# Mutating a minibinder against a bacterial BFN domain-containing protein

The target is a BFN domain-containing protein from bacteria.

Target sequence: MAVHQVLMEIAGVRMDVPSAQPVVVLREVEGGRHLPIWIGTNEATSIVFAVQGIEPPRPLTHDLLLSVATAFGRTLTRVRIHTVEEGVFHAALEFSDGTVVDSRASDAIALAARTDCPILCTETVLDEAGLVMSGDGELREPSHRSGEAEQQLPPETQVEQFRDFLDNVDPEDF

Starting binder: QFSLYFVYQLLFRLMGKFLDWLKERGYNPDDFNPDEDMMNRMAEALREELERRRAEREAKKQQ

Co-folded model of the target and the binder:
């Protein structure tokens, strides 16, 4: 086993400005690296619900998946993000009986968020796709300023801009 | 009433158009980086707008 695995946590979901796609950001628990993973809107919504503790009135697909595993007597014990090829991340779901199931990274993260199981990432993936916070706190997409990079001022203006946008959106675009 | 799941899905899909809208109006979209609280506020604004547009469509049908 030449590959080391690093414990990660979900830092959050944000938008990647150039691609206009949702991005889930994982953060190294005992280090300074972050791993951005481009995901779909469905997966982004699922992760947001789990992270924020929003209880839907009916189970989402990821809730159902865990219920099915439980119905068959299995528990998700950890997930691993182990390979990246041209921006495509590969993950493995590891269950209580030792079964390993191939997964998209987005689905693995959505499931881990619901179970609080460990999220592991190989050093190889972090070496290839990881980002390091510099002394000035710069990730490529998030702007850096001490204290300013973590808080955009004023937030009320951003919501007002979004409301103005909504007033001008064609009904056909909904 | 629109479900939160639908509203969040639509929110993420509209984000691309919103960023384009900001660029067209001269704003720098790189300054737009909403946290979870901001995302929730935007979701609520979207839900309110959806409900307002539904009410307008219902009123026009009764003319």
């Amino acid at each position: 086993m030449a590959v080391h695995q690093v414990l990660m946590e979900i830092a959050g979901v944000r938008m990647d400005v150039p691609s206009a796609q949702p991005v889930v950001v994982l953060r190294e628990v005992e280090g300074g690296r972050h791993l951005p993973i481009w995901i779909g809107t469905n997966e982004a919504t699922s992760i947001v619900f789990a992270v924020q503790g929003i209880e839907p009135p009916r189970p989402l697909t990821h809730d159902l998946l865990l219920s099915v595993a439980t119905a068959f007597g299995r528990t998700l014990t950890r997930v691993r993000i182990h390979t990246v090829e041209e921006g495509v991340f590969h993950a493995a779901l590891e269950f209580s009986d030792g079964t390993v199931v191939d997964s998209r990274a987005s689905d693995a993260i959505a499931l881990a968020a619901r179970t609080d199981c460990p999220i592991l990432c190989t050093e190889t993936v972090l070496d290839e796709a990881g980002l390091v916070m510099s002394g000035d706190g710069e990730l490529r997409e998030p702007s850096h300023r001490s204290g300013e990079a973590e808080q955009q001022l004023p937030p009320e203006t951003q919501v007002e801009q979004f409301r103005d946008f909504l007033d001008n959106v064609d009904p056909e675009d909904f | 009433q629109f479900s939160l799941y639908f509203v969040y899905q639509l929110l993420f899909r509209l984000m691309g158009k919103f960023l384009d809208w900001l660029k067209e109006r001269g704003y720098n979209p790189d300054d737009f980086n909403p946290d979870e609280d901001m995302m929730n506020r935007m979701a609520e604004a979207l839900r309110e707008e959806l409900e307002r547009r539904r009410a307008e469509r219902e009123a026009k049908k009764q003319q």

All structures and outcomes here are computed predictions, with no experiment to confirm them.

## 1. Asp31Arg and Met42Leu

What do Asp31Arg in the binder's loop and Met42Leu in its second helix do?

Result: The mutant ranks about level with the starting design, which remains the parent. Arg31 keeps a backbone hydrogen bond to target Gln152 and adds contact with target Glu150. Leu42 touches target Val159 as well as Phe162, while binder Leu19 loses contact with target Ala20.

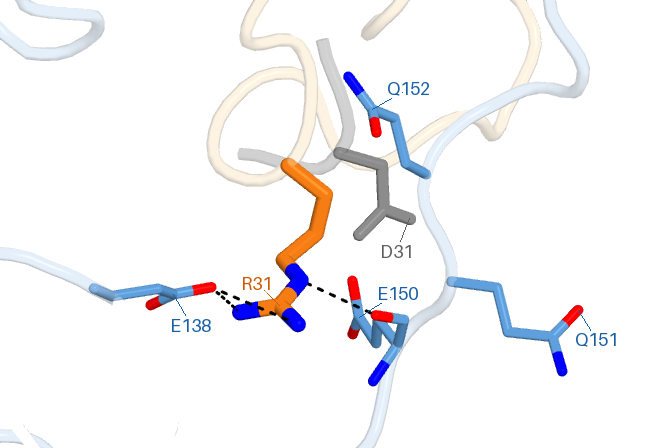
Asp31Arg, with the old side chain gray, the new one orange, and target residues including Glu150, Gln151 and Gln152 blue. In every panel, a dashed line is a polar contact in that particular model; the discussion ignores those that don't recur across predictions.

## 2. Glu36Asp and Ala45Val

How does the binder respond to Glu36Asp and Ala45Val, both in helix 2?

Result: The pair is computed to be neutral and is not kept. The shorter Asp36 nearly loses contact with target Gln52, while the larger Val45 reaches target Phe162 in addition to Arg163. The loss and the gain may offset each other.

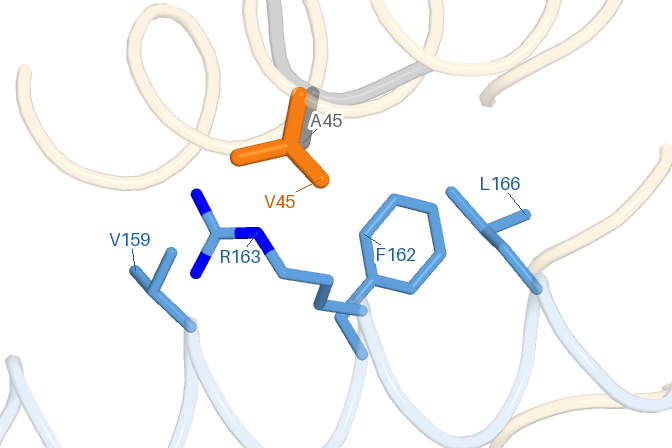
Ala45Val beside target Val159, Phe162, Arg163 and Leu166.

## 3. Lys17Arg and Met38Phe

What follows from Lys17Arg in helix 1 and Met38Phe in helix 2?

Result: Predicted binding is about the same, so the parent stays. Arg17 preserves the positive charge and the salt bridge to target Asp173. Phe38 rests against target Pro155 and Gln158 but lacks methionine's contact with Val159.

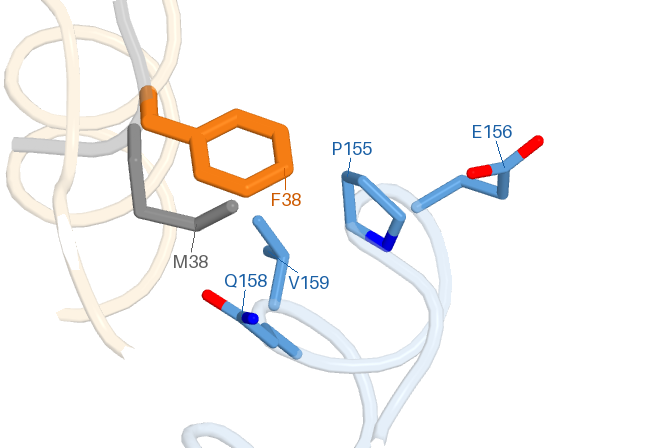
Met38Phe with target Pro155, Glu156, Gln158 and Val159.

## 4. Tyr27Leu and Asp31Lys

Do the loop mutations Tyr27Leu and Asp31Lys change the ranking?

Result: The mutant comes out level in the prediction and is set aside. Leu27 touches target Gln161, as tyrosine does. Lys31 forms a salt bridge with target Glu150, and its backbone hydrogen bond moves from target Gln152 to Leu153. Complementary charge brings no evident benefit in this pair.

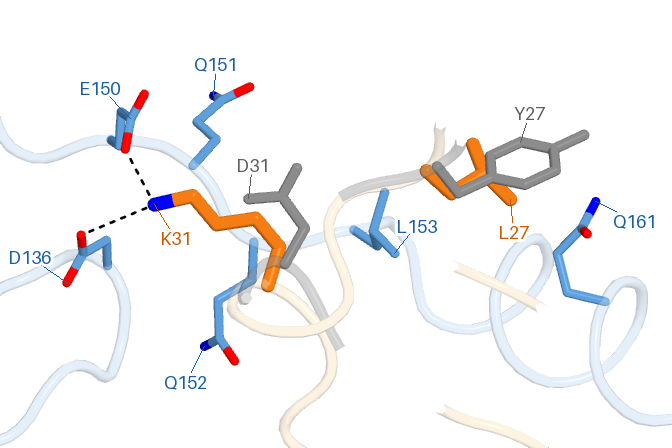
Asp31Lys and Tyr27Leu with target Glu150, Gln152, Leu153 and Gln161.

## 5. Leu10His and Arg41Lys

What happens with Leu10His in helix 1 and Arg41Lys in helix 2?

Result: Affinity is expected to stay much the same, and the parent is retained. His10 still meets target Phe174, and Lys41 still meets target Val159. Other contacts shift both ways: binder Glu49 gains target Phe174, for example, while binder Arg52 loses its salt bridge to target Asp167.

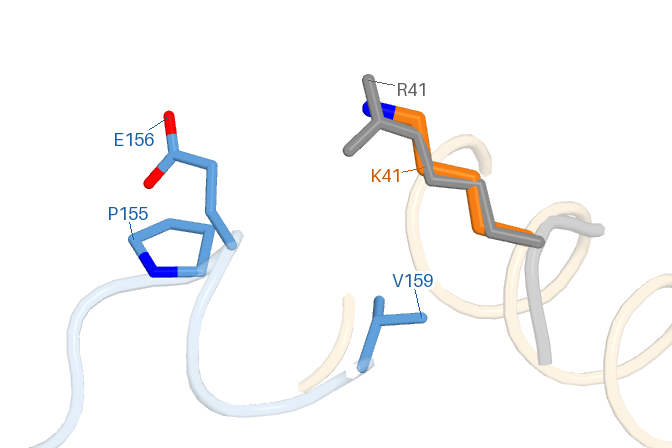
Arg41Lys near target Pro155, Glu156 and Val159.

## 6. Asn33Ser and Met42Tyr

How do Asn33Ser in the loop and Met42Tyr in helix 2 fare?

Result: The ranking hardly moves, and neither is adopted. Ser33 gains a backbone hydrogen bond to target Gln152. Tyr42 stays against target Phe162 and hydrogen-bonds to Gln158, while binder Met38 loses target Val159. The new bonds may do little more than replace bonds to water.

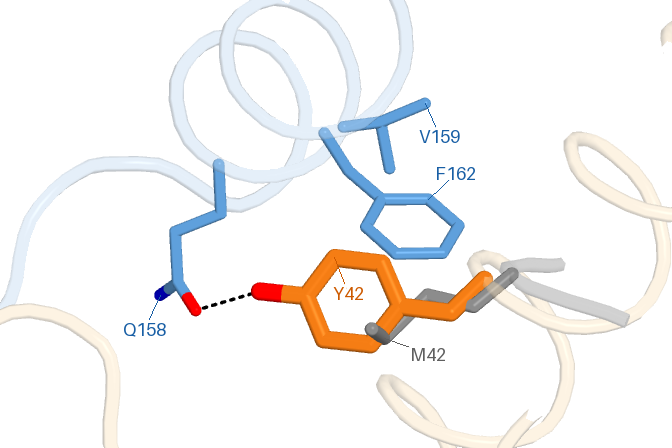
Met42Tyr with target Gln158, Val159 and Phe162.

## 7. Lys17Leu

What is the effect of removing a charge from helix 1 with Lys17Leu?

Result: The mutation is computed to be neutral, so the parent keeps its lysine. Leu17 still lies against target Phe165 and Asp173 but cannot form the salt bridge to the latter. That bridge therefore seems dispensable.

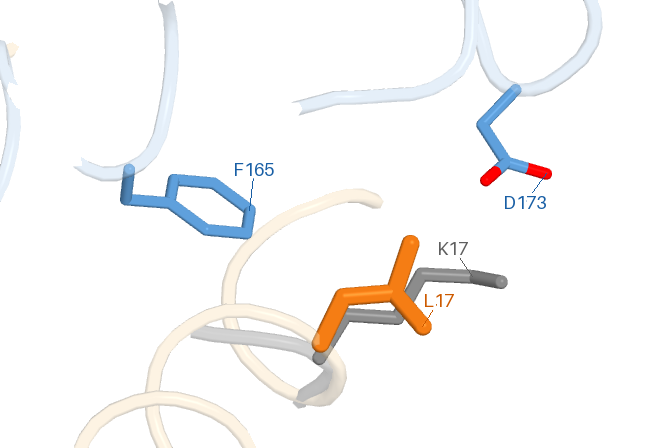
Lys17Leu beside target Phe165 and Asp173.

## 8. Leu4Ala and Pro34Phe

What do Leu4Ala in helix 1 and Pro34Phe in the loop do?

Result: The pair is predicted to improve binding, and the mutant becomes the parent. Pro34 has no stable target contact, whereas Phe34 lies against target Met15 and Val17 and makes a backbone-to-backbone hydrogen bond with that methionine. Replacing proline supplies a backbone NH and may let the loop settle differently: binder Asp31 now pairs with the backbone of target Leu153, and binder Asn33 bonds to target Arg14.

Ala4 sits against target Ile54, which leucine only grazes. The loop offers a plausible explanation, but neither mutation is tested alone.

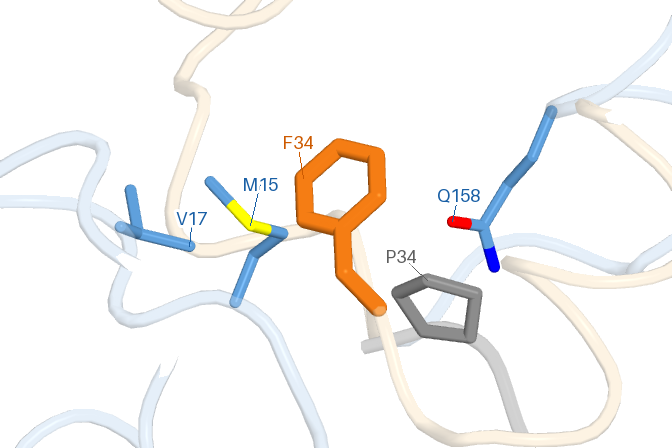
Pro34Phe with target Met15, Val17 and Gln158.

## 9. Met42Leu

How does Met42Leu in helix 2 behave by itself?

Result: It ranks about level with the parent and is not kept. Leucine again adds target Val159 to the contact with Phe162, but binder Met38 loses that same valine. One hydrophobic contact may simply replace another.

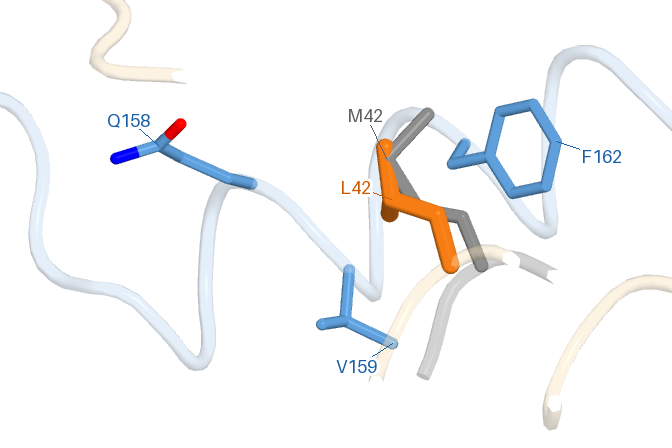
Met42Leu beside target Gln158, Val159 and Phe162.

## 10. Tyr8His and Asp31Arg

What happens when Tyr8His in helix 1 accompanies Asp31Arg in the loop?

Result: The pair is expected to reduce affinity and is dropped. His8 touches target Thr45 and Phe49 in place of Val48. Arg31 keeps the backbone bond to target Leu153 and adds a hydrogen bond to the backbone of Gln151. Elsewhere, binder Leu22, Tyr27 and Asn33 lose contacts with target Gln161, Leu153 and Arg14, respectively. The smaller, more polar histidine may suit this hydrophobic patch less well, though the cause is not isolated.

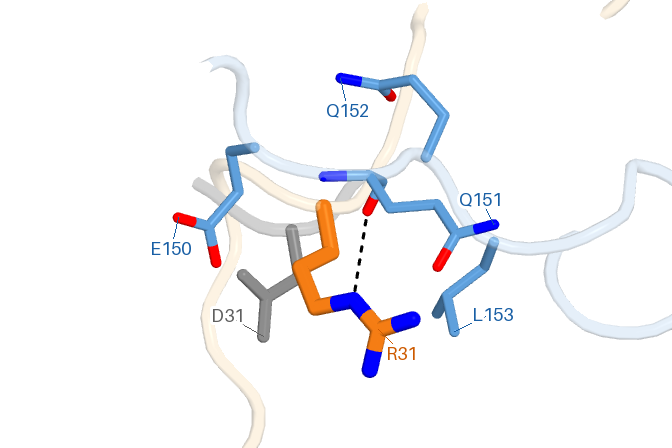
Asp31Arg with target Glu150, Gln151, Gln152 and Leu153.

## 11. Asp30Ala and Leu46Met

Do Asp30Ala in the loop and Leu46Met in helix 2 make a difference?

Result: Predicted binding is essentially unchanged, and the parent stands. Like aspartate, Ala30 only brushes target Val17. Met46 reaches target Phe162 as well as Leu166, while binder Asn33 loses its hydrogen bond to target Arg14.

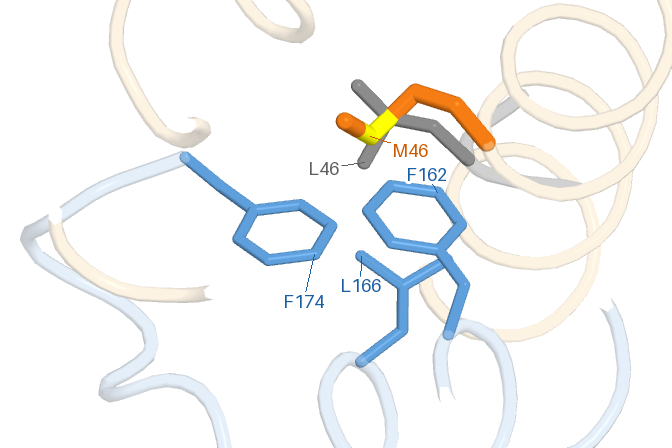
Leu46Met with target Phe162, Leu166 and Phe174.

## 12. Asp30Tyr

What does an aromatic ring in the loop, Asp30Tyr, do?

Result: The mutant comes out even in the prediction and is not carried forward. Tyr30 reaches target Pro18 and His144, where aspartate makes little contact of any kind, but binder Leu22 loses target Gln161. Reaching new surface is not enough here.

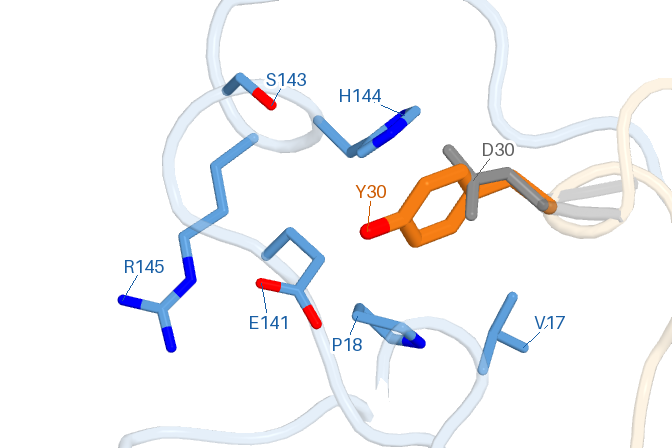
Asp30Tyr near target Val17, Pro18 and His144.

## 13. Gln9Pro, Asp30Leu and Met42Leu

How do Gln9Pro in helix 1, Asp30Leu in the loop and Met42Leu in helix 2 act together?

Result: The combination is computed to be favorable and becomes the parent. Pro9 trades glutamine's hydrogen bonds to target Asn42 and Thr45 for packing against Thr45 and Phe49. Nearby, binder Tyr5 gains target Pro56, and binder Tyr8 bonds to target Gln52. Proline often disturbs a helix, so it may reposition this segment.

Leu30 covers target Val17 and Pro18, a nonpolar pair suited to leucine, and Leu42 spans target Val159 and Phe162. Met42Leu alone is neutral in mutant 9, which suggests that the gain needs at least one of the other mutations.

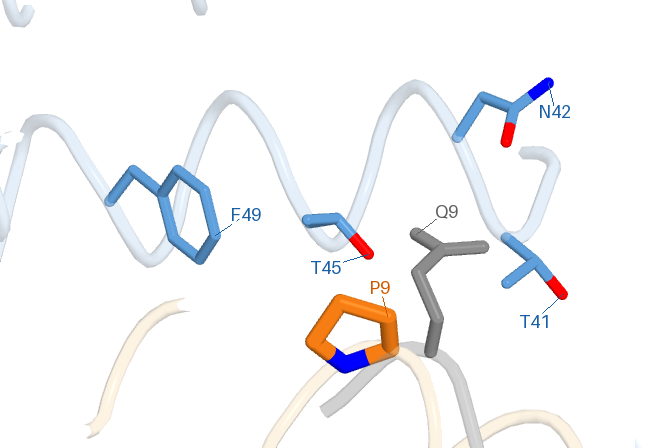
Gln9Pro with target Thr41, Asn42, Thr45 and Phe49.

## 14. Leu42Met and Ala45Val

What follows from pairing the reversal Leu42Met with Ala45Val in helix 2?

Result: Little change in affinity is expected, so the parent stays. Met42 gives up target Val159 but holds Phe162. Val45 touches target Phe162 and Arg163, as alanine already does in this parent.

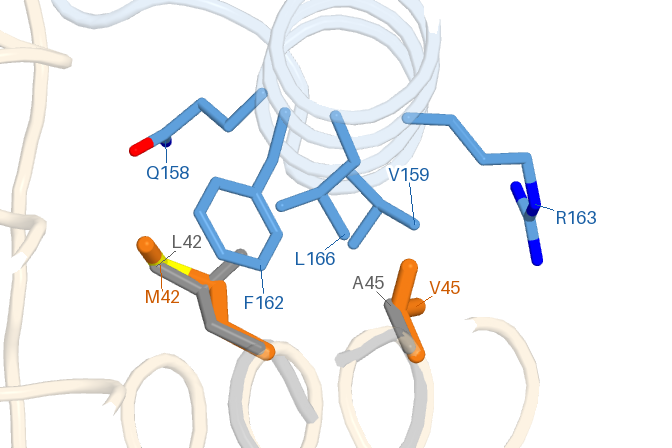
Ala45Val and Leu42Met beside target Val159, Phe162 and Arg163.

## 15. Glu36Trp

How does the binder respond to Glu36Trp in helix 2?

Result: The mutation is expected to enhance affinity and joins the parent. Glutamate touches target Gly12 and Val13 and forms a salt bridge with Arg14. Tryptophan gives up the bridge, keeps the other two contacts and extends to target Val48 and Gln52. Its broad ring probably helps by filling space between a target strand and helix. Binder Asn33 also regains its hydrogen bond to target Arg14.

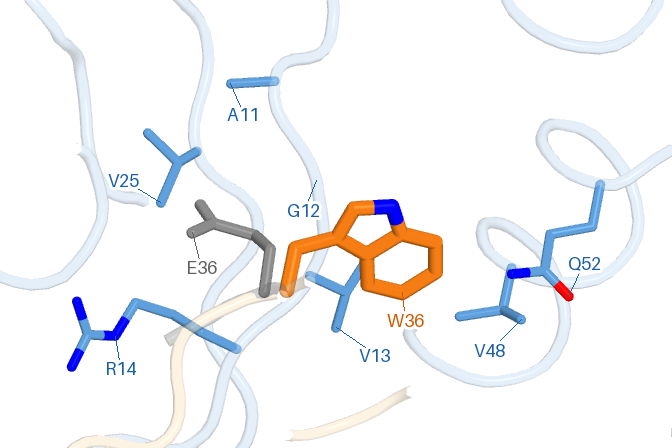
Glu36Trp with target Gly12, Val13, Arg14, Val48 and Gln52.

## 16. Asp31Arg and Ala45Val

What do Asp31Arg in the loop and Ala45Val in helix 2 do in this parent?

Result: The mutant comes out ahead in the prediction, and both mutations are kept. Arg31 retains the backbone pairing with target Leu153, packs against that residue and hydrogen-bonds to the backbone of target Gln151. Val45 has the same partners as alanine, while binder Arg52 and Arg53 lose bonds to target Asp167 and Val169, respectively. Both mutations appear in earlier mutants that bring no gain, so context seems to matter. The contacts do not fully explain the difference.

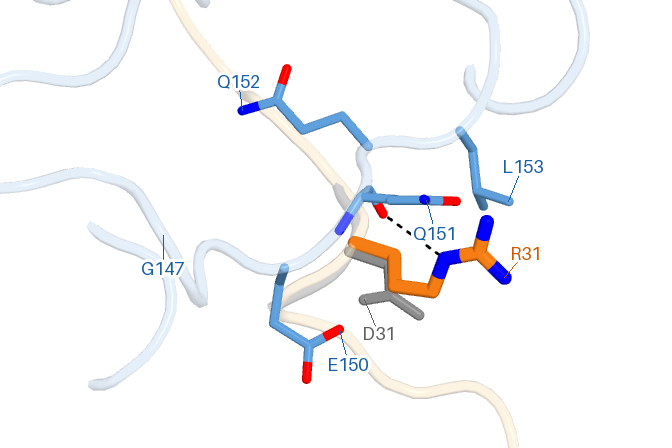
Asp31Arg beside target Glu150, Gln151, Gln152 and Leu153.

## The final design and what the target wants

Mutant 16 is the best design and ranks far better than the start, with a confidently predicted interface. It carries Leu4Ala, Gln9Pro, Asp30Leu, Asp31Arg, Pro34Phe, Glu36Trp, Met42Leu and Ala45Val.

Final binder: QFSAYFVYPLLFRLMGKFLDWLKERGYNPLRFNFDWDMMNRLAEVLREELERRRAEREAKKQQ

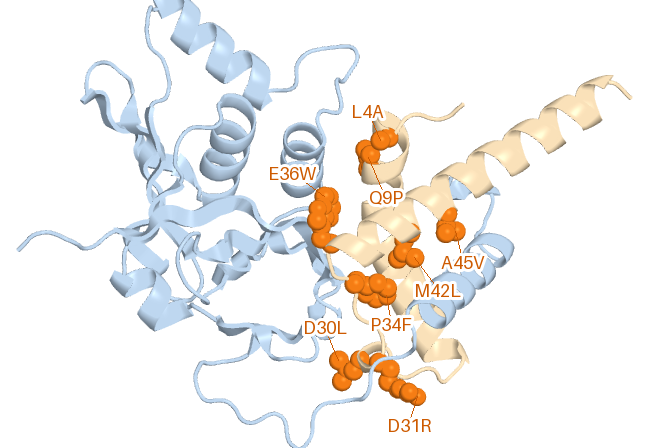
The whole final complex, with the target pale blue, the binder pale orange and side chains that differ from the start as orange spheres.

The predictions favor a largely hydrophobic interface. Binder Phe12 lies against target Val13, Met15 and Val48, and binder Phe18 against target Phe162 and Phe165, although neither position is varied. The clearest single preference is for tryptophan over glutamate at binder position 36.

In the binder's loop, the favored design has leucine at 30 and phenylalanine at 34 around target Val17, with arginine at 31 and backbone hydrogen bonds to target Met15 and Leu153. Its helices carry compact nonpolar residues at 4, 9 and 45. All these choices are supported only in combination. Binder position 42 accepts methionine, leucine or tyrosine against target Phe162, and position 17 needs no charge.

The predictions argue against pairing histidine at binder position 8 with arginine at 31, making tyrosine the safer choice at 8. They also caution against choosing a residue just because it adds a salt bridge or hydrogen bond, since such additions often leave the ranking unchanged.